# Nanobody edits against a carrier domain-containing protein

The target is a carrier domain-containing protein from Pseudomonadota.

Target sequence, possibly a single domain: MSARELWLKQALSELLEVDAAQISVTQTFAEQGVDSLIGLRLTRKLEDALGVEVDLEWLFDHPSIHALAQFLDSRFGALDATPSRMDHQRRIDA

Starting nanobody, numbered sequentially along the chain: QVQLQESGGGLVQAGGSLRLSCAASGRTSSIIIVGWFRKAPGKEREFVAAIDLDRGSAYYADSVKGRFAFSRDNAKNTVYLQMNSLKPEDTAVYYCVAVSRNPQSSTPGGEGDYWGQGTQVTVSS

Computed backbone of the complex, before any changes:
Amino acid sequence: MSARELWLKQALSELLEVDAAQISVTQTFAEQGVDSLIGLRLTRKLEDALGVEVDLEWLFDHPSIHALAQFLDSRFGALDATPSRMDHQRRIDA
Amino acid sequence: QVQLQESGGGLVQAGGSLRLSCAASGRTSSIIIVGWFRKAPGKEREFVAAIDLDRGSAYYADSVKGRFAFSRDNAKNTVYLQMNSLKPEDTAVYYCVAVSRNPQSSTPGGEGDYWGQGTQVTVSS
Repeated sequence: MSARELWLKQALSELLEVDAAQISVTQTFAEQGVDSLIGLRLTRKLEDALGVEVDLEWLFDHPSIHALAQFLDSRFGALDATPSRMDHQRRIDA
Repeated sequence: QVQLQESGGGLVQAGGSLRLSCAASGRTSSIIIVGWFRKAPGKEREFVAAIDLDRGSAYYADSVKGRFAFSRDNAKNTVYLQMNSLKPEDTAVYYCVAVSRNPQSSTPGGEGDYWGQGTQVTVSS
């Protein structure tokens, strides 16, 4: 599971108020109960994270977490959060 | 805190029109999305429409596309839903919902932060 997929999974878990383990990365947003209101809320979480405008149409064009994550990675670069060793090194302290 | 007051419901004949209002008060500057849902007796609550207040983009359920349209008056903190070509199937209590950018409480609902009390729409054949 990519870091982008994990992020989207957590965001949708909060919006739908279900455990992240219940969220499929391959089922469509509509199949998982995402209406346009929930979709708009997801775009706002994405806008806050990406710093750019996110159109609800992106969810229609890429209608699953897997598809949307691929699109976002292709456009903004993959989230590569390769942890350094254990808990002793922090990204900010580099 | 945000309070919502719906108005504009009523009785209308099929083919008629109504305009619903959702007036917001309180911390209204934090509202980023307004939506409408409807509930008919014996049916599950149904998404009707939502508007992104920052961009003005509006989204509609398939059952109402082409018949319903948003407008708004920013000076009055009010969003309108124009409902044209009404059908008996549109009969329901209509609820306005507002999503805030900075919800301060852990609200468990997945549909939005604040809800109005509802306004009845009845479409007779």

Every structure and binding outcome here comes from prediction, and none has been measured.

## The CDR loops and target residues 35 to 44

Step 1 changes the binder's isoleucine 32 to valine, alanine 50 to threonine, tyrosine 59 to aspartate and threonine 107 to isoleucine. In the starting design, which is the first template, Ile32 rests against target Arg44 and Tyr59 against target Leu40 and Leu56. Ala50 grazes target Leu37 and Leu40, and Thr107 has no steady contact. In a word, the prediction is worse, and the template stays. The variant has no reliable placement; putting a charge beside two leucines may hurt, but no edit is isolated.

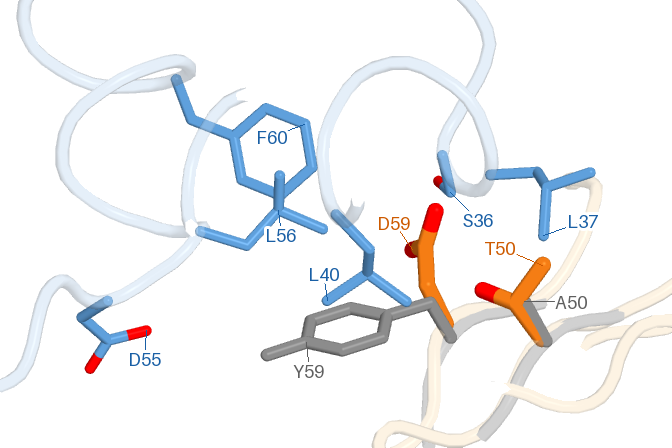
Tyrosine 59 to aspartate and alanine 50 to threonine, overlaid on the template pose near target Leu37, Leu40 and Leu56, with old side chains gray, new ones orange and target residues blue. The close-ups each come from a single predicted structure, whose polar contacts are dashed; the text goes by what most predictions agree on, which may be fewer bonds.

Step 2 changes glutamate 111 to glutamine in CDR3, where the glutamate only brushes target Arg41. On assessment, the binder is predicted to outperform the template, and replaces it. Gln111 hydrogen-bonds to target Asp35 and lies against target Ile38, plausibly because a neutral amide can approach an aspartate that would repel glutamate.

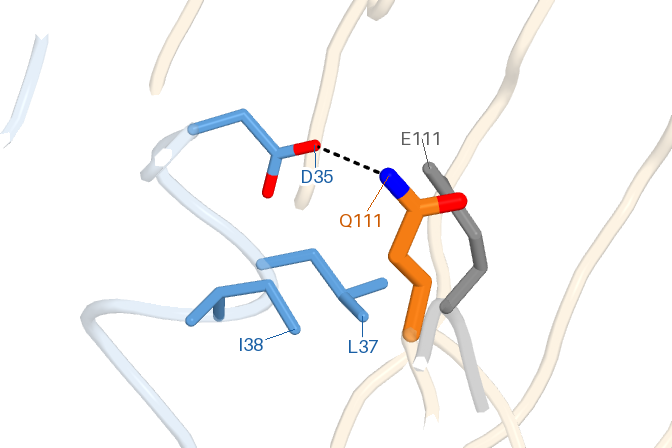
Glutamate 111 to glutamine, with target Asp35, Leu37 and Ile38.

Step 3 changes arginine 55 to valine, glycine 109 to tyrosine, glutamine 111 to glycine and aspartate 113 to tyrosine. Arg55 in CDR2 forms salt bridges with target Glu47 and Glu53, and Asp113 with target Arg41. Gly109 skims target Leu15, Glu17 and Arg41, while Gln111 holds the contacts just described. Relative to the template, this variant is predicted to bind far worse. No dependable pose emerges, perhaps because several polar contacts go at once.

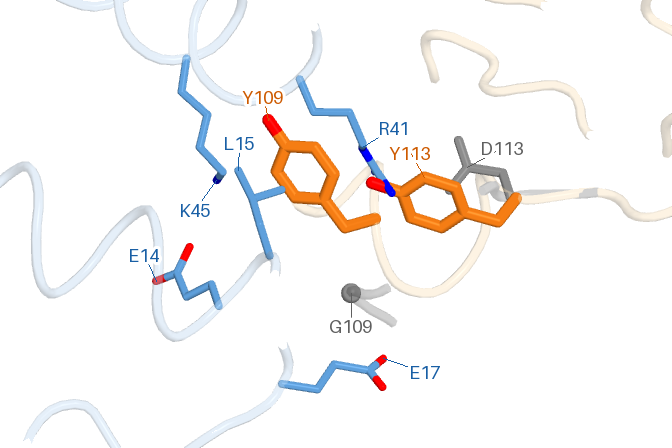
Glycine 109 and aspartate 113 to tyrosine, overlaid on the template pose near target Leu15, Glu17 and Arg41.

Step 4 changes isoleucine 32 to glutamine, glycine 110 to glutamate, and both glutamine 111 and aspartate 113 to phenylalanine. Gly110 hydrogen-bonds through its backbone to target Glu17 and Arg41; the others engage target Asp35, Ile38, Arg41 and Arg44. The computed verdict is worse. The binder adopts a different pose, with Gln32 at target Gln10 and both phenylalanines against target Trp7 and Leu79, among others. The rings may favor this other hydrophobic patch without repaying the lost contacts.

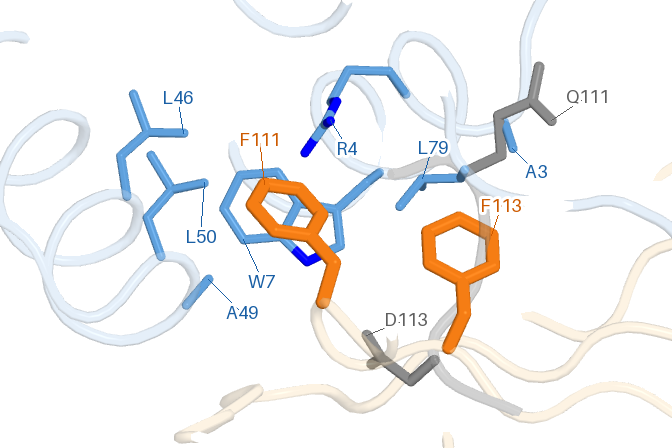
Glutamine 111 and aspartate 113 to phenylalanine near target Trp7, Leu46 and Leu79, with the old binder overlaid on the new pose.

## CDR3 around target Arg41

Step 5 changes valine 99 to isoleucine, where the valine sits against target Leu37 and Arg41. When assessed, the binder is predicted to underperform the template by a wide margin. It cannot be placed with confidence, and the contacts do not explain why one added carbon matters so much in this template.

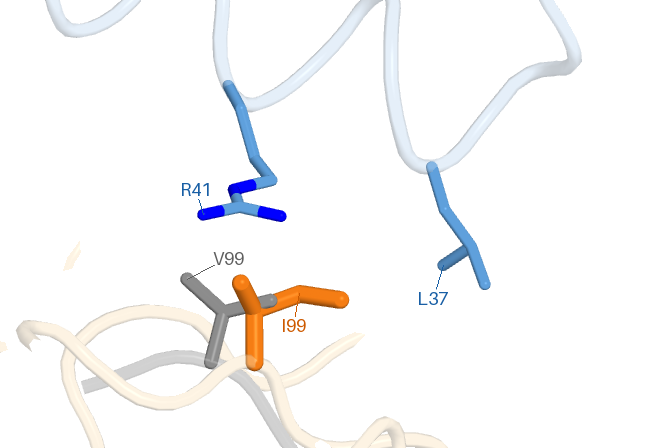
Valine 99 to isoleucine, with target Leu37 and Arg41.

Step 6 changes serine 105 to arginine, proline 108 to serine, glutamine 111 to glutamate and glycine 112 to lysine. Gln111 engages target Asp35 and Ile38, Pro108 grazes target Glu17, Gly112 grazes target Leu37 and Arg41, and Ser105 has no steady partner. Against the template, weaker binding is expected. Glu111 forms a salt bridge with target Arg41, but binder Gly110 loses its hydrogen bond there and binder Tyr59 leaves target Ser36. The new bridge apparently fails to offset the combined changes.

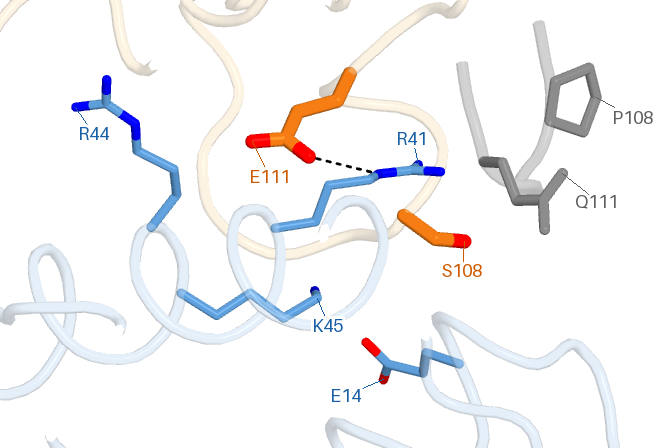
Glutamine 111 to glutamate and proline 108 to serine near target Glu14, Arg41 and Lys45, with the old binder overlaid on the new pose.

Step 7 changes aspartate 113 to alanine, removing a salt bridge with target Arg41. Summed up in a word, the prediction is better, and this becomes the template. Ala113 hardly reaches that arginine, but other contacts rearrange: binder Ile33 gains contact with it, Val97 meets target Leu37, and the Gly109 backbone hydrogen-bonds to target Lys45. Binder Gly110 loses its bond to target Arg41, while Gln111 leaves target Ile38 and now bonds to the arginine. Giving up the bridge may let the loop settle more favorably.

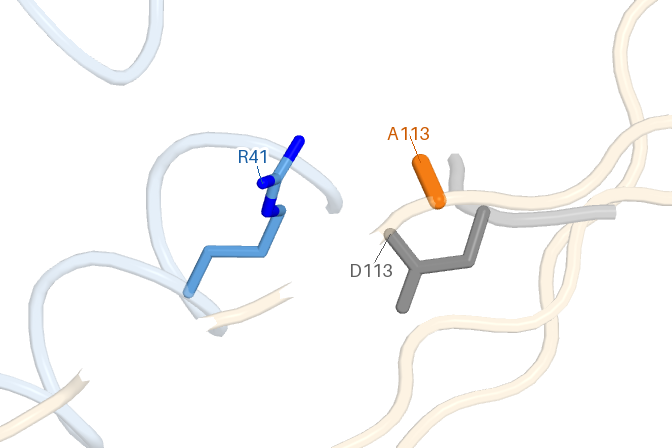
Aspartate 113 to alanine, with target Arg41.

## The surface from target Leu37 to Lys45

Step 8 changes isoleucine 33 to aspartate, both glutamine 104 and serine 105 to arginine, and glutamine 111 to glutamate. Ile33 in CDR1 lies against target Leu40 and Arg41, Gln111 bonds to that arginine, and the other two lack steady contacts. Relative to the template, predicted binding is far worse. No clear pose results; burying a charge at position 33 is one possible cause.

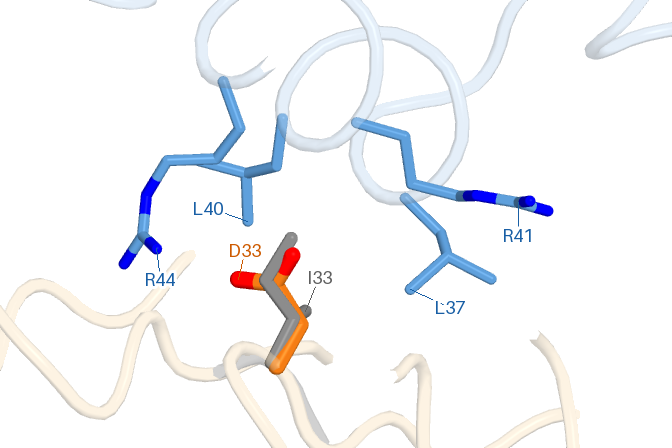
Isoleucine 33 to aspartate, overlaid on the template pose near target Leu37, Leu40 and Arg41.

Step 9 changes glycine 35 to glutamine, isoleucine 51 to valine, tyrosine 59 to aspartate and glycine 109 to asparagine. The first two lightly touch target Leu37 and Leu40 respectively, Tyr59 covers target Leu40 and Leu56, and Gly109 bonds to target Lys45. The one-word prediction is worse, and greatly so. The variant lacks a reliable pose. It shares Asp59 with step 1, which casts suspicion on that edit without isolating it.

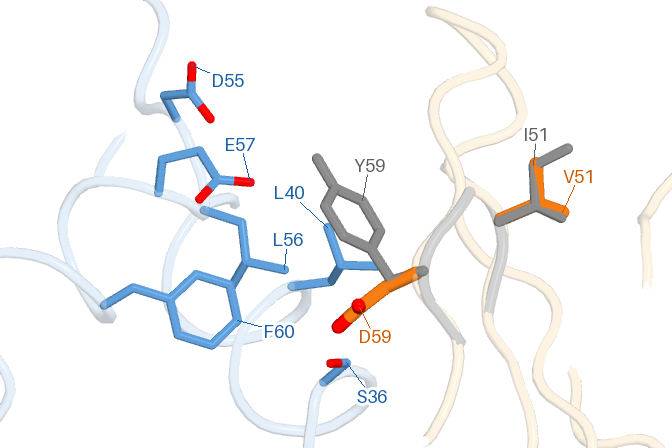
Tyrosine 59 to aspartate and isoleucine 51 to valine, overlaid on the template pose near target Leu40, Leu56 and Phe60.

Step 10 changes only isoleucine 33 to tyrosine, at the contact with target Leu40 and Arg41. Assessed computationally, the binder falls far short of the template. Its placement is uncertain, and the ring may be too bulky for this space.

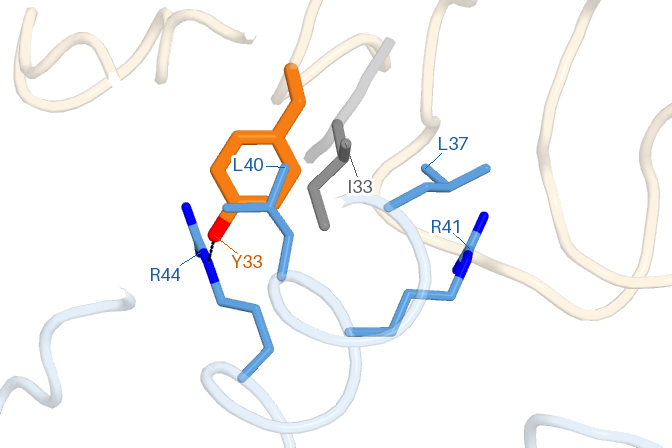
Isoleucine 33 to tyrosine, with target Leu37, Leu40, Arg41 and Arg44.

Step 11 changes glycine 109 to histidine, at the backbone hydrogen bond to target Lys45. The variant is predicted to bind about as well as the template, which is retained. His109 only brushes the lysine, suggesting that the bond is dispensable.

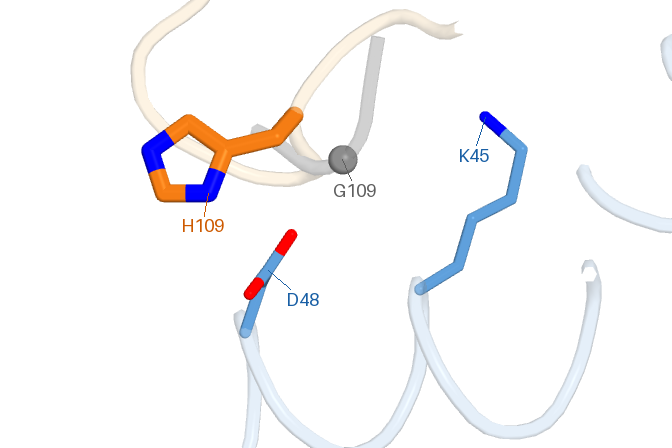
Glycine 109 to histidine, with target Lys45 and Asp48.

Step 12 changes isoleucine 33 to arginine, again facing target Leu40 and Arg41. In brief, the prediction is much worse. No trustworthy pose appears, and a long, positive side chain probably fits poorly beside target Arg41 and Arg44.

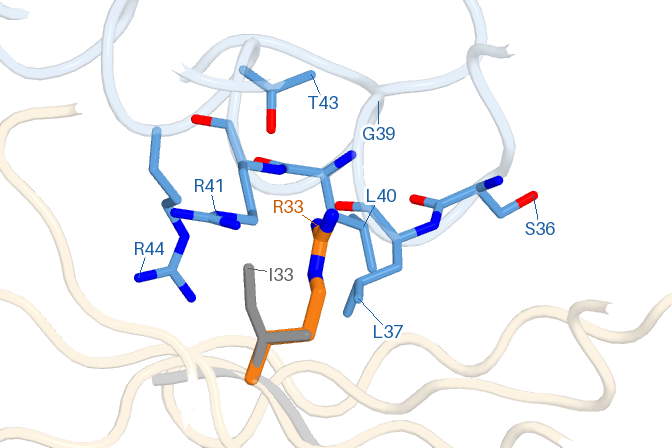
Isoleucine 33 to arginine, overlaid on the template pose near target Leu40, Arg41 and Arg44.

## CDR2 and its neighboring loops

Step 13 changes glycine 35 to arginine, aspartate 52 to glutamate, tyrosine 59 to glycine and valine 99 to isoleucine. Gly35 grazes target Leu37, Asp52 forms a salt bridge with target Arg44, Tyr59 covers target Leu40 and Leu56, and Val99 meets target Arg41. On assessment, the modelled binder badly underperforms the template. It finds no convincing pose; crowding at position 35 and loss of the tyrosine ring could both contribute.

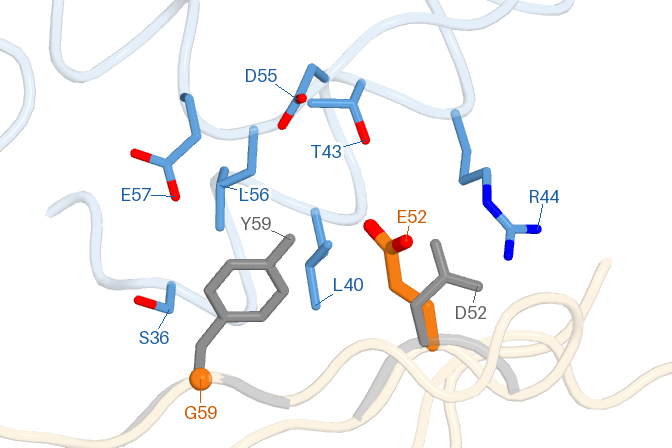
Tyrosine 59 to glycine and aspartate 52 to glutamate, overlaid on the template pose near target Leu40, Arg44 and Leu56.

Step 14 changes arginine 55 to glutamine. The arginine pairs with target Glu47 and Glu53 and bonds to the backbone of target Val54, but lies near the like charge of target Arg44. Relative to the template, far weaker binding is expected. The pose becomes uncertain, suggesting that attraction to the glutamates outweighs the nearby repulsion.

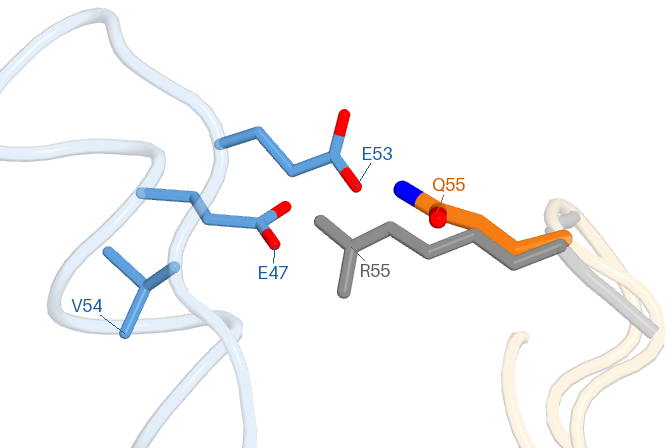
Arginine 55 to glutamine, overlaid on the template pose near target Glu47, Glu53 and Val54.

Step 15 changes serine 29 to aspartate, arginine 55 to lysine, valine 99 to isoleucine and proline 108 to isoleucine. Ser29 has no steady contact, Arg55 holds the two target glutamates, Val99 meets target Arg41 and Pro108 skims target Lys45. In a word, the computed result is better, and all four edits enter the template.

Lys55 keeps the bridge to target Glu47, the packing against Glu53 and the bond to Val54, without the close approach to target Arg44. Ile99 rests on target Arg41, while Asp29 and Ile108 have no steady partners. Binder Asp52 gains contact with target Leu40, and Gly109 loses its hydrogen bond. Reduced repulsion may help, although no edit can be credited alone. The contacts leave unexplained why Ile99 is tolerated here but not in step 5.

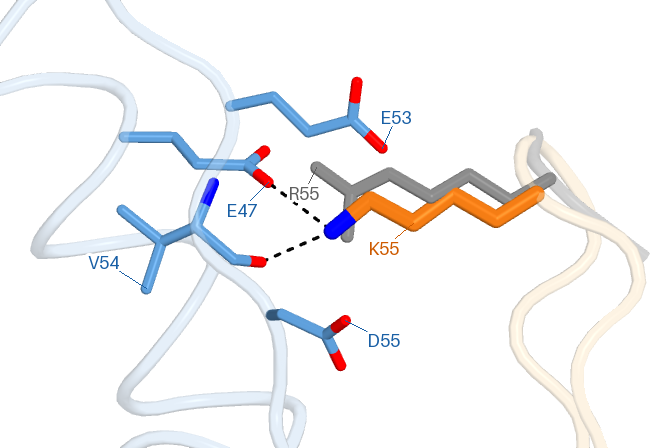
Arginine 55 to lysine, with target Glu47, Glu53 and Val54.

Step 16 changes isoleucine 33 to methionine, where the isoleucine still contacts target Leu40 and Arg41. Once assessed, the binder is predicted to trail the template by far. It has no secure placement, so hydrophobicity alone seems insufficient, and isoleucine's compact, branched shape probably matters.

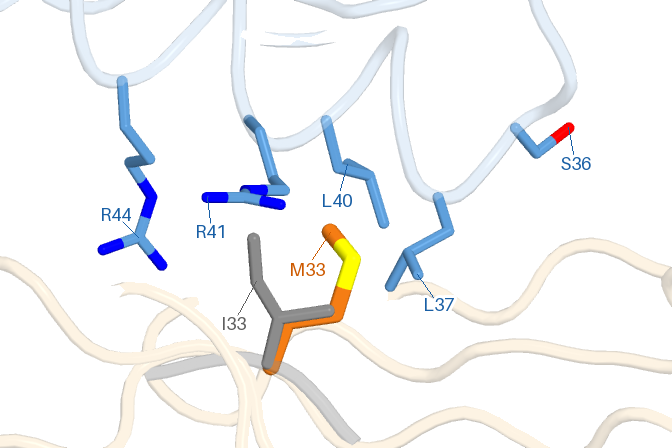
Isoleucine 33 to methionine, overlaid on the template pose near target Leu37, Leu40 and Arg41.

Step 17 changes lysine 55 to histidine, at the contact with target Glu47, Glu53 and Val54. Compared with the template, modelled binding is much worse. No reliable pose forms, likely because histidine is shorter and mostly uncharged, and so a poor partner for the glutamates.

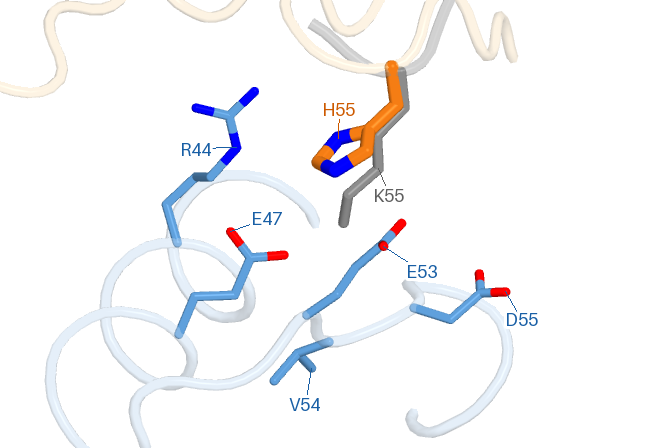
Lysine 55 to histidine, overlaid on the template pose near target Glu47, Glu53 and Val54.

Step 18 changes lysine 55 to threonine, tyrosine 59 to glutamine, and both arginine 101 and glutamine 111 to tyrosine. Lys55 and Arg101 form salt bridges with target Glu47 and Asp48 respectively. Tyr59 lies against target Ser36, Leu40, Leu56 and Phe60, and Gln111 bonds to target Arg41. Put briefly, the prediction is far worse. The pose is unresolved, plausibly because charge pairing and packing are disrupted together.

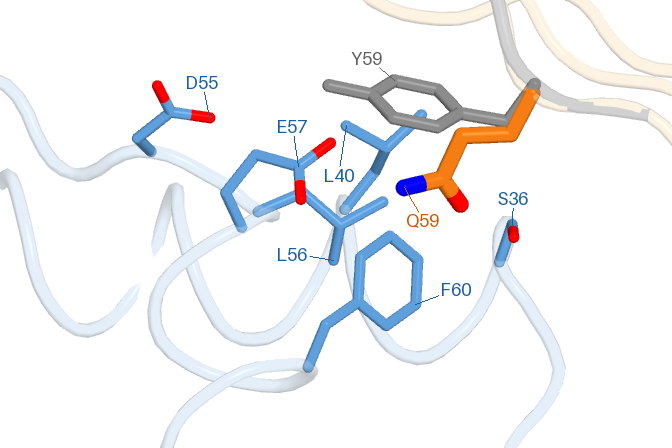
Tyrosine 59 to glutamine, overlaid on the template pose near target Ser36, Leu40, Leu56 and Phe60.

## The whole interface

The best design comes from step 15 and is predicted to bind far better than the start, with a confidently modelled interface. It carries Asp29, Lys55, Ile99, Ile108, Gln111 and Ala113.

Final sequence: QVQLQESGGGLVQAGGSLRLSCAASGRTDSIIIVGWFRKAPGKEREFVAAIDLDKGSAYYADSVKGRFAFSRDNAKNTVYLQMNSLKPEDTAVYYCVAISRNPQSSTIGGQGAYWGQGTQVTVSS

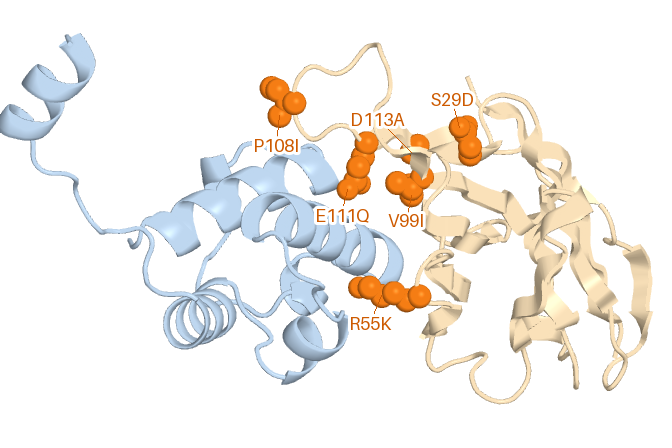
The final complex, with the target pale blue, the binder pale orange and side chains that differ from the start as orange spheres.

The predictions favor a hydrophobic center bordered by complementary charges. Binder Ile33 fits against target Leu40 and Arg41, and Tyr59 covers target Leu40, Leu56 and Phe60. Framework Phe37 and Phe47 join Ala50 around target Leu37. At the border, binder Asp52 and Asp54 pair with target Arg44, Arg101 with target Asp48, and a long, positive side chain at position 55 with target Glu47. Near target Arg41, neutral glutamine and alanine at binder positions 111 and 113 are preferred to acids.

The clearest changes to avoid, according to the predictions, are larger or charged replacements for Ile33 and loss of the positive charge at position 55. Replacing Tyr59 also looks unfavorable, though it is tested only alongside other edits, and the choice between valine and isoleucine at position 99 appears to depend on the surrounding sequence.